Target, the bacterial N-acetyltransferase GCN5: MNFVFPHPLDTPRLRLRTFREEDAAPLFAMMSDPEVMRYWNTPPWTTPAQAREAILRDSQALADGEYLNLAIERREDGQLLGSCILFHFEKGSRRAELGYCLARAAQGRGYMGEALRRLLAFAFDEIDLNRLEAEIDPRNRPSAASLERLGFRQEGLLAQRWIVSGEVSDSALYGLLAEHWRNR

Starting design, a 67-residue minibinder: RERLEIVEVRLPEEIKELVRENPDYSLFARLRAEAKFPGDDDFEEADVFVNAYYYEGEVRALAFALR

The site spans the target's N-terminal loop, the stretch from Arg15 to Glu22, and a helix running through Leu56, Ser59 and Gln60. The binder meets it mainly with three strands and nearby loops. All structures and binding effects here are computed predictions, not experimental findings. Each design is compared with the parent, the best design up to that point.

## Design 1: Leu18 to Ala, Phe64 to Arg

Leu18 to Ala with Phe64 to Arg is a probable large improvement. In the binder's helix, Ala18 gives up leucine's packing on target Phe3 and Phe5. On the third strand, Arg64 still packs on target Leu56 and now hydrogen-bonds to Gln60, which phenylalanine only lay against. Binder Phe28 gains a backbone hydrogen bond with target Phe3, while binder Arg3 loses its hold on Arg57 and Gln60.

Arginine's long stem and polar tip plausibly suit this mixed surface, but neither substitution can be credited alone. Both pass into the new parent.

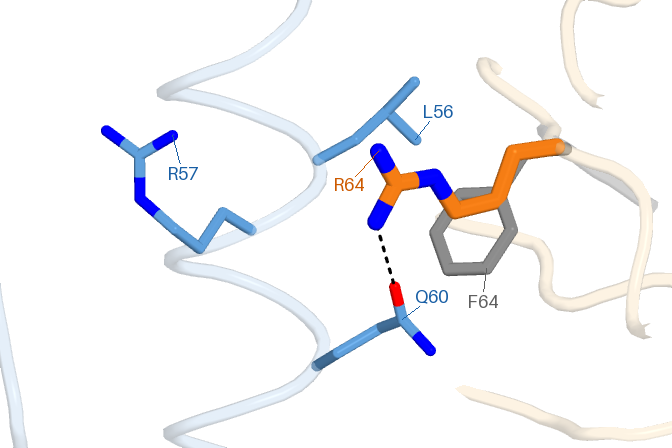
Phe64 to Arg beside target Leu56, Arg57 and Gln60, with the old side chain gray, the new one orange and target residues blue. Only one of the repeated predictions is pictured each time, with dashes for its possible hydrogen bonds; a bond that most other predictions lack is treated as absent in the text.

## Design 2: Tyr55 to Arg, Ala63 to Tyr

With Tyr55 to Arg and Ala63 to Tyr introduced, predicted affinity falls sharply. In the parent, second-strand Tyr55 packs on target Arg20 and Glu22, while third-strand Ala63 only grazes Leu56. The variant cannot be placed reliably. Arginine might be repelled by Arg20, or tyrosine might be too large for position 63.

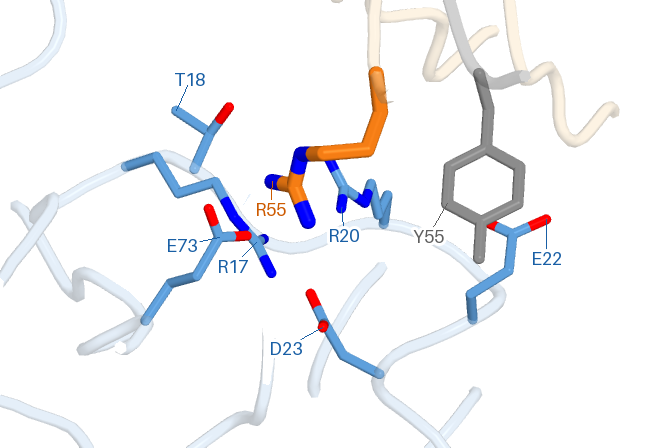
Tyr55 to Arg, laid onto the earlier pose, near target Arg20 and Glu22.

## Design 3: Phe49 to Trp, Leu62 to Lys

The variant with Phe49 to Trp and Leu62 to Lys probably binds much worse. The parent's second-strand Phe49 rests on target Leu56, Ser59, Gln60 and Ala63, and its third-strand Leu62 on Glu21, Ile55 and Leu56. No dependable complex emerges. Either the larger ring or a charge among hydrophobic residues could be responsible.

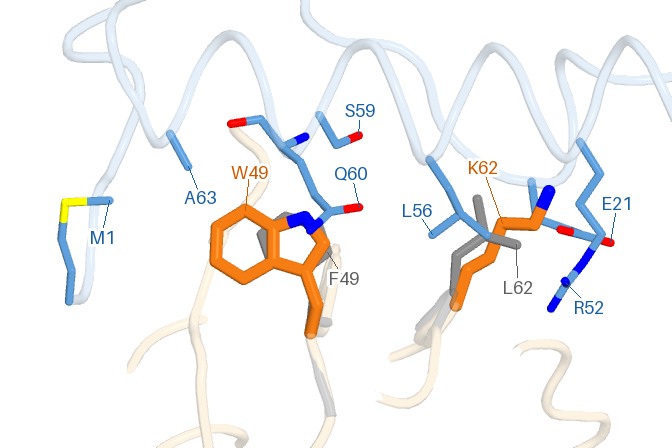
Phe49 to Trp and Leu62 to Lys, laid onto the earlier pose, around target Glu21, Leu56 and Gln60.

## Design 4: Tyr53 to Glu

Against the parent, Tyr53 to Glu is predicted to leave a far poorer binder. This second-strand tyrosine packs on target Arg20 and Glu22 and hydrogen-bonds to Glu22 and the backbone of Glu21. The variant's placement is uncertain, but glutamate removes the ring and presumably brings negative charge close to both target glutamates.

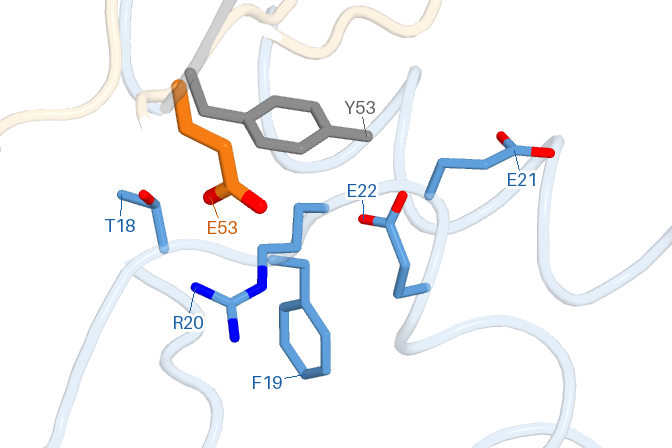
Tyr53 to Glu, laid onto the earlier pose, beside target Arg20, Glu21 and Glu22.

## Design 5: Leu62 to Arg

Leu62 to Arg seems to hurt predicted binding badly. Leucine sits against target Glu21, Ile55 and Leu56, and with arginine the model finds no convincing arrangement. A salt bridge to Glu21 looks possible on paper, but hydrophobic packing on the helix appears to matter more.

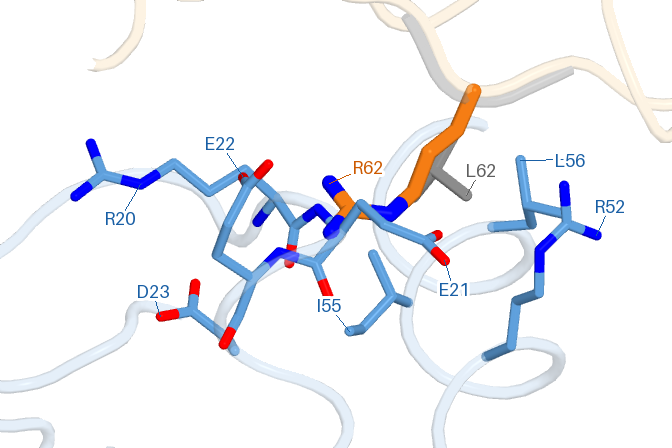
Leu62 to Arg, laid onto the earlier pose, near target Glu21, Ile55 and Leu56.

## Design 6: Asn51 to Lys, Arg64 to Met

It seems that Asn51 to Lys with Arg64 to Met is highly unfavorable to predicted binding. Second-strand Asn51 hydrogen-bonds to target Ser59 and the backbone of Phe19, and Arg64 bonds to Gln60. The variant's docking is unresolved. Lysine may be too long to bridge the same partners, and methionine lacks arginine's hydrogen-bond donors, so either could contribute.

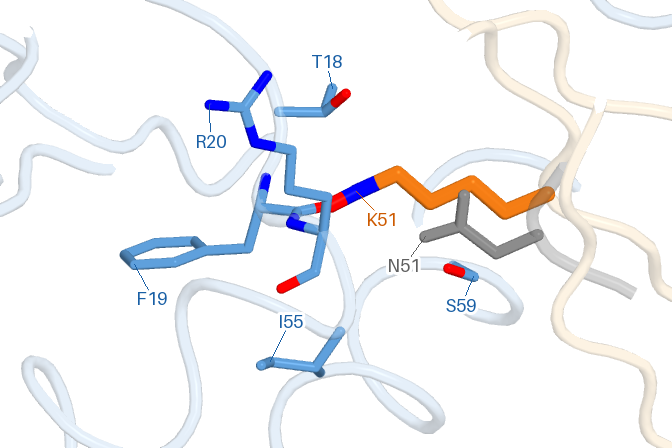
Asn51 to Lys near target Phe19, Ile55 and Ser59.

## Design 7: Arg30 to Asn

Arg30 to Asn is a probable impairment. On the first strand, arginine forms a salt bridge with target Asp64, whereas the shorter, neutral asparagine merely brushes Gln60. The hydrogen bonds from binder Phe28 to target Phe3 and from binder Arg64 to Gln60 also disappear. The charge pair may help hold this edge of the interface together.

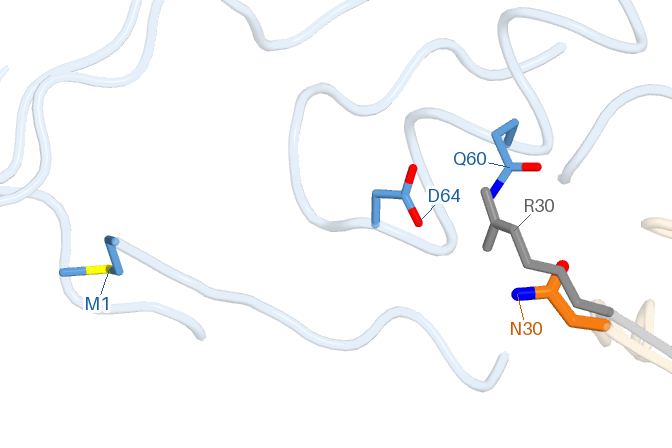
Arg30 to Asn with target Met1, Gln60 and Asp64.

## Design 8: Asn51 to Thr

With Asn51 to Thr introduced, computed affinity drops steeply, and the binder has no trustworthy position on the target. Threonine is small and polar too, but its branched side chain has less reach. Asparagine's amide, which both donates and accepts hydrogen bonds, probably has the geometry needed to link target Ser59 with the Phe19 backbone.

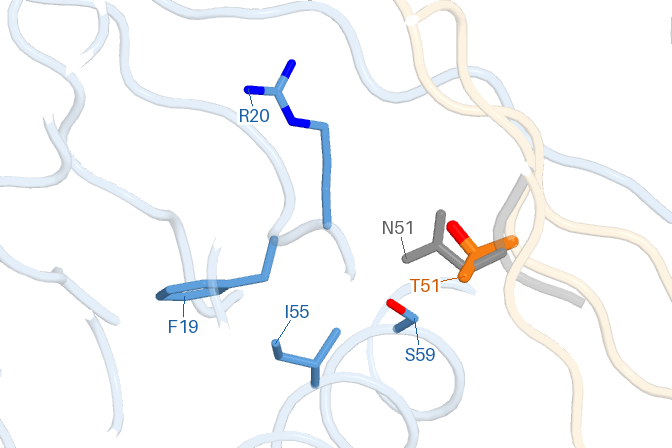
Asn51 to Thr beside target Phe19, Arg20, Ile55 and Ser59.

## Design 9: Tyr25 to Lys

The Tyr25 to Lys variant probably binds about as well as the parent, which stays in place. This loop tyrosine packs along target Val4 to His7 and hydrogen-bonds to His7. Lysine only skims Phe5 to Pro8, and binder Phe28 loses its backbone bond to target Phe3. These contacts apparently contribute little, perhaps because the target's N-terminal loop is pliable.

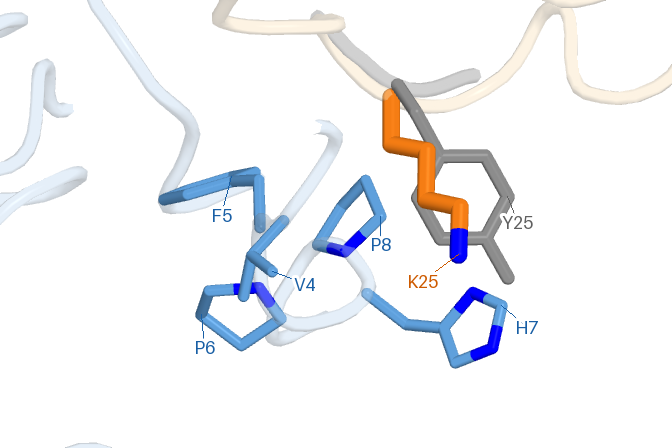
Tyr25 to Lys along target Val4 to Pro8.

## Design 10: Leu66 to Gln

Leu66 to Gln is predicted to make a poorer binder than the parent. Near the binder's C-terminus, leucine lightly touches target Gln60, and glutamine makes no lasting contact. The backbone bond between binder Phe28 and target Phe3 goes too, but design 9 loses it without penalty, so the contacts explain little here.

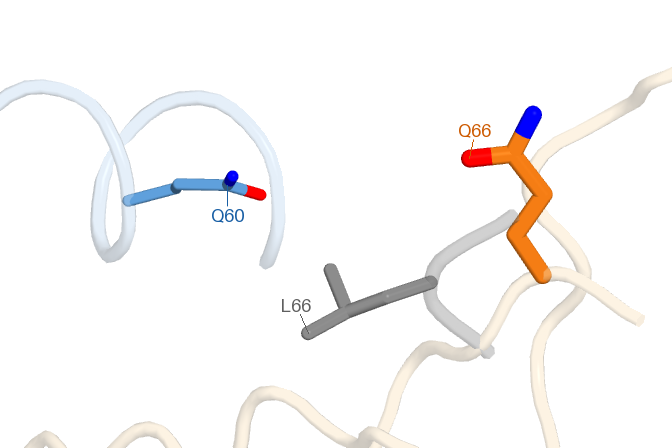
Leu66 to Gln near target Gln60.

## Design 11: Leu62 to His

Leu62 to His appears very damaging to modelled binding. Leucine's packing on target Glu21, Ile55 and Leu56 gives way to a complex too uncertain to interpret. Histidine is shorter than lysine or arginine and mostly neutral, so the shared problem at this position is probably polarity or shape, beyond charge alone.

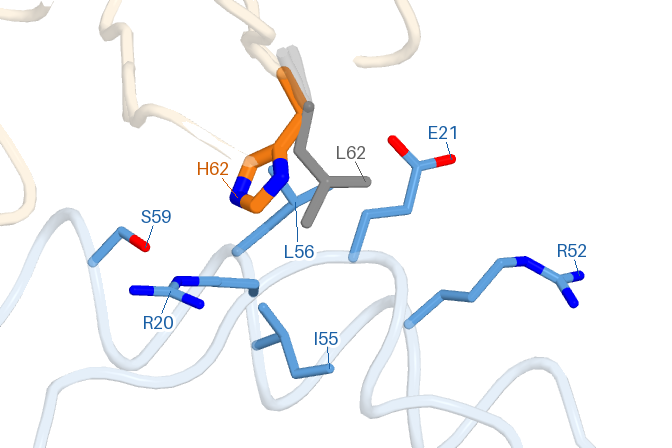
Leu62 to His among target Glu21, Arg52, Ile55 and Leu56.

## Design 12: Phe37 to Leu

It seems that Phe37 to Leu, placed in the parent, favors predicted binding. Neither side chain at this loop position makes steady contact with the target, so the interface does not explain the gain. An effect on the binder's own fold is possible. Leu37 joins Ala18 and Arg64 in the new parent.

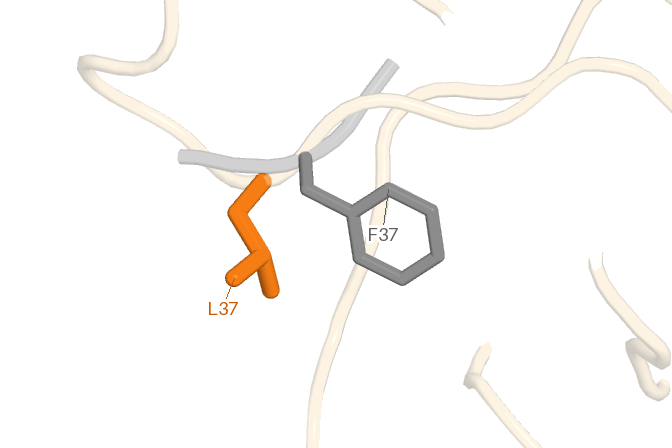
Phe37 to Leu, with no target residue close enough to be drawn.

## Design 13: Ala63 to Ile

Ala63 to Ile is a probable severe impairment. The binder's alanine makes only glancing contact with target Leu56, yet isoleucine leaves the binding mode undefined. Together with the tyrosine in design 2, this suggests little room for bulk, possibly within the binder itself. A light contact need not mean a cavity waiting to be filled.

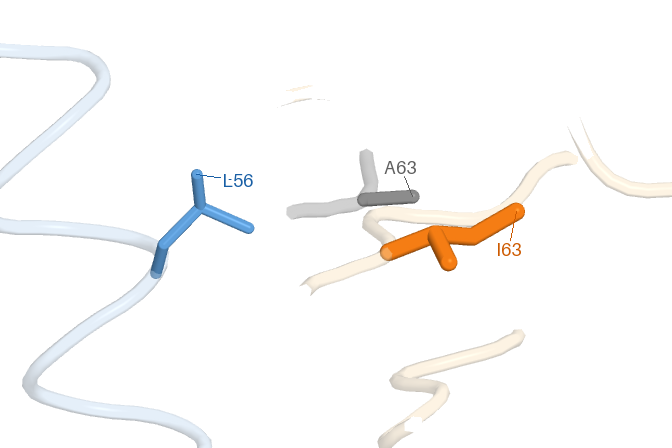
Ala63 to Ile near target Leu56.

## Design 14: Arg3 to Met, Phe28 to Tyr

With Arg3 to Met and Phe28 to Tyr introduced, predicted affinity declines greatly. Met3 loses arginine's faint contacts with target Glu53 and Arg57. On the first strand, Tyr28 keeps phenylalanine's packing on target Thr18, Ser59, Leu62 and Ala63, but not its backbone bond to Phe3. The added hydroxyl may be costly to bury, though the paired substitutions leave the cause open.

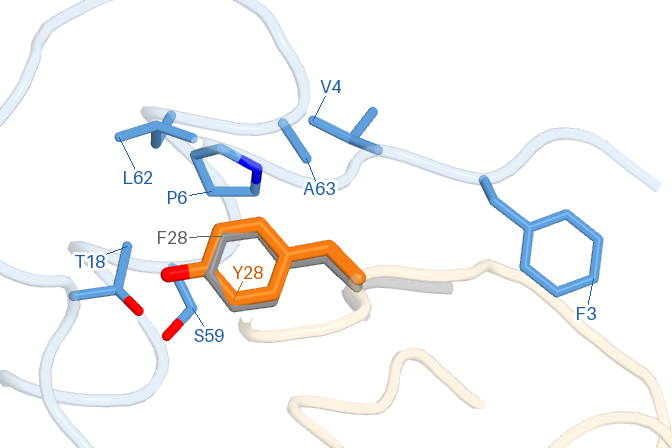
Phe28 to Tyr among target Phe3, Thr18, Ser59, Leu62 and Ala63.

## Design 15: Arg30 to Tyr, Tyr53 to Asn

The variant with Arg30 to Tyr and Tyr53 to Asn probably binds far more weakly. No credible pose is found. Tyrosine cannot replace the salt bridge to target Asp64, and asparagine lacks the ring that covers Arg20 and Glu22. Designs 7 and 4 suggest that both losses could matter.

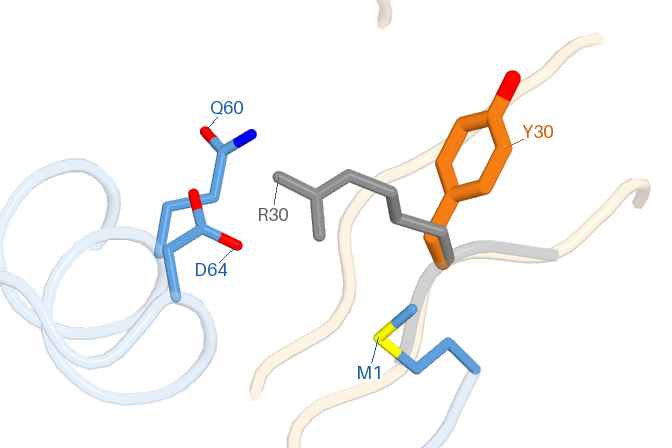
Arg30 to Tyr, laid onto the earlier pose, with target Met1, Gln60 and Asp64.

## Design 16: Leu4 to Tyr

Compared with the parent, Leu4 to Tyr is expected to give a weaker binder. From the binder's N-terminal loop, leucine packs on target Glu53, Leu56 and Arg57. Tyrosine keeps Glu53 and Arg57 but misses Leu56, and new packing of binder Arg30 on Gln60 apparently fails to compensate. Leucine likely fits the hydrophobic spot better than a flat ring does.

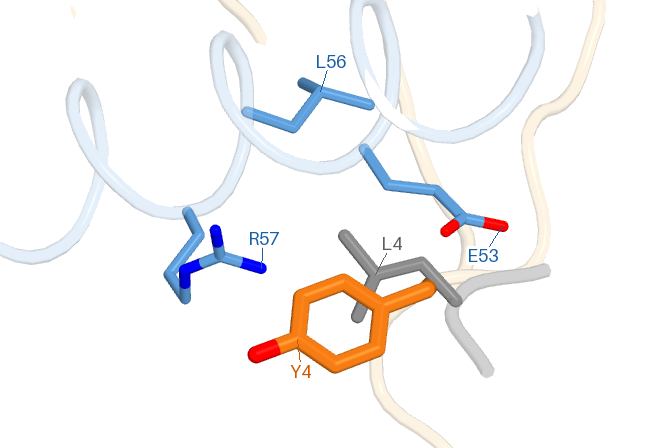
Leu4 to Tyr beside target Glu53, Leu56 and Arg57.

## Design 17: Phe49 to Val

Phe49 to Val seems to cost a great deal of predicted binding. Phenylalanine lies across target Ser59, Gln60 and Ala63, whereas the valine variant has no well-defined placement. Valine is hydrophobic but probably too short to cover this surface. With the tryptophan of design 3, this hints that ring size matters, though that design also changes position 62.

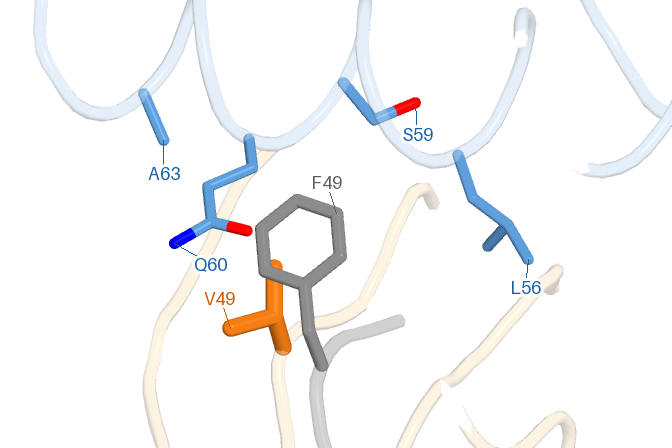
Phe49 to Val near target Leu56, Ser59, Gln60 and Ala63.

## Design 18: Glu5 to Val

Glu5 to Val, placed in the parent, appears favorable to predicted binding and is carried forward. Neither residue engages the target steadily, so direct contacts offer no explanation. Valine might help position the N-terminal loop, but that is conjecture.

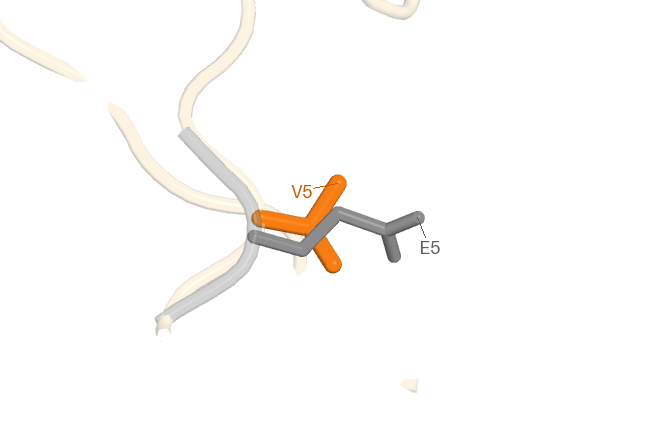
Glu5 to Val, with no target residue near enough to be shown.

## What the target wants

The best design overall is design 18, carrying Glu5 to Val, Leu18 to Ala, Phe37 to Leu and Phe64 to Arg. It is predicted to bind far better than the start, with a confidently modelled interface.

Final design: RERLVIVEVRLPEEIKEAVRENPDYSLFARLRAEAKLPGDDDFEEADVFVNAYYYEGEVRALARALR

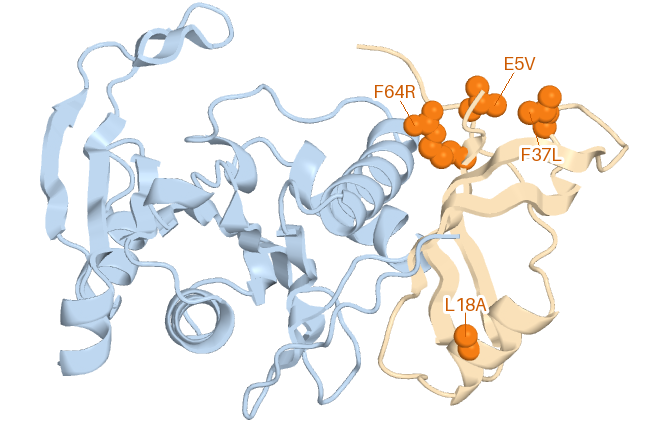
The final complex, target pale blue and binder pale orange, with side chains that differ from the start as orange spheres.

The predictions favor hydrophobic cover for the target's helix: binder Leu62 against Ile55 and Leu56, binder Leu4 against Leu56, and binder Phe49 across Ser59, Gln60 and Ala63. Binder Phe28 packs nearby, though its role is never tested alone. They also favor precise polar partners, with binder Asn51 linking Ser59 to the Phe19 backbone, Tyr53 packing and hydrogen-bonding along Arg20 to Glu22, and Arg30 pairing with Asp64. Binder Arg64, reaching target Leu56 and Gln60, belongs to the largest predicted gain, together with Ala18.

They disfavor polar or charged residues at binder position 62, bulk at 63, tyrosine at 4, glutamine at 66, and loss of the rings at 49 and 53 or the amide at 51. Position 25 tolerates lysine despite losing contacts, while Leu37 and Val5 improve predicted binding without steadily touching the target.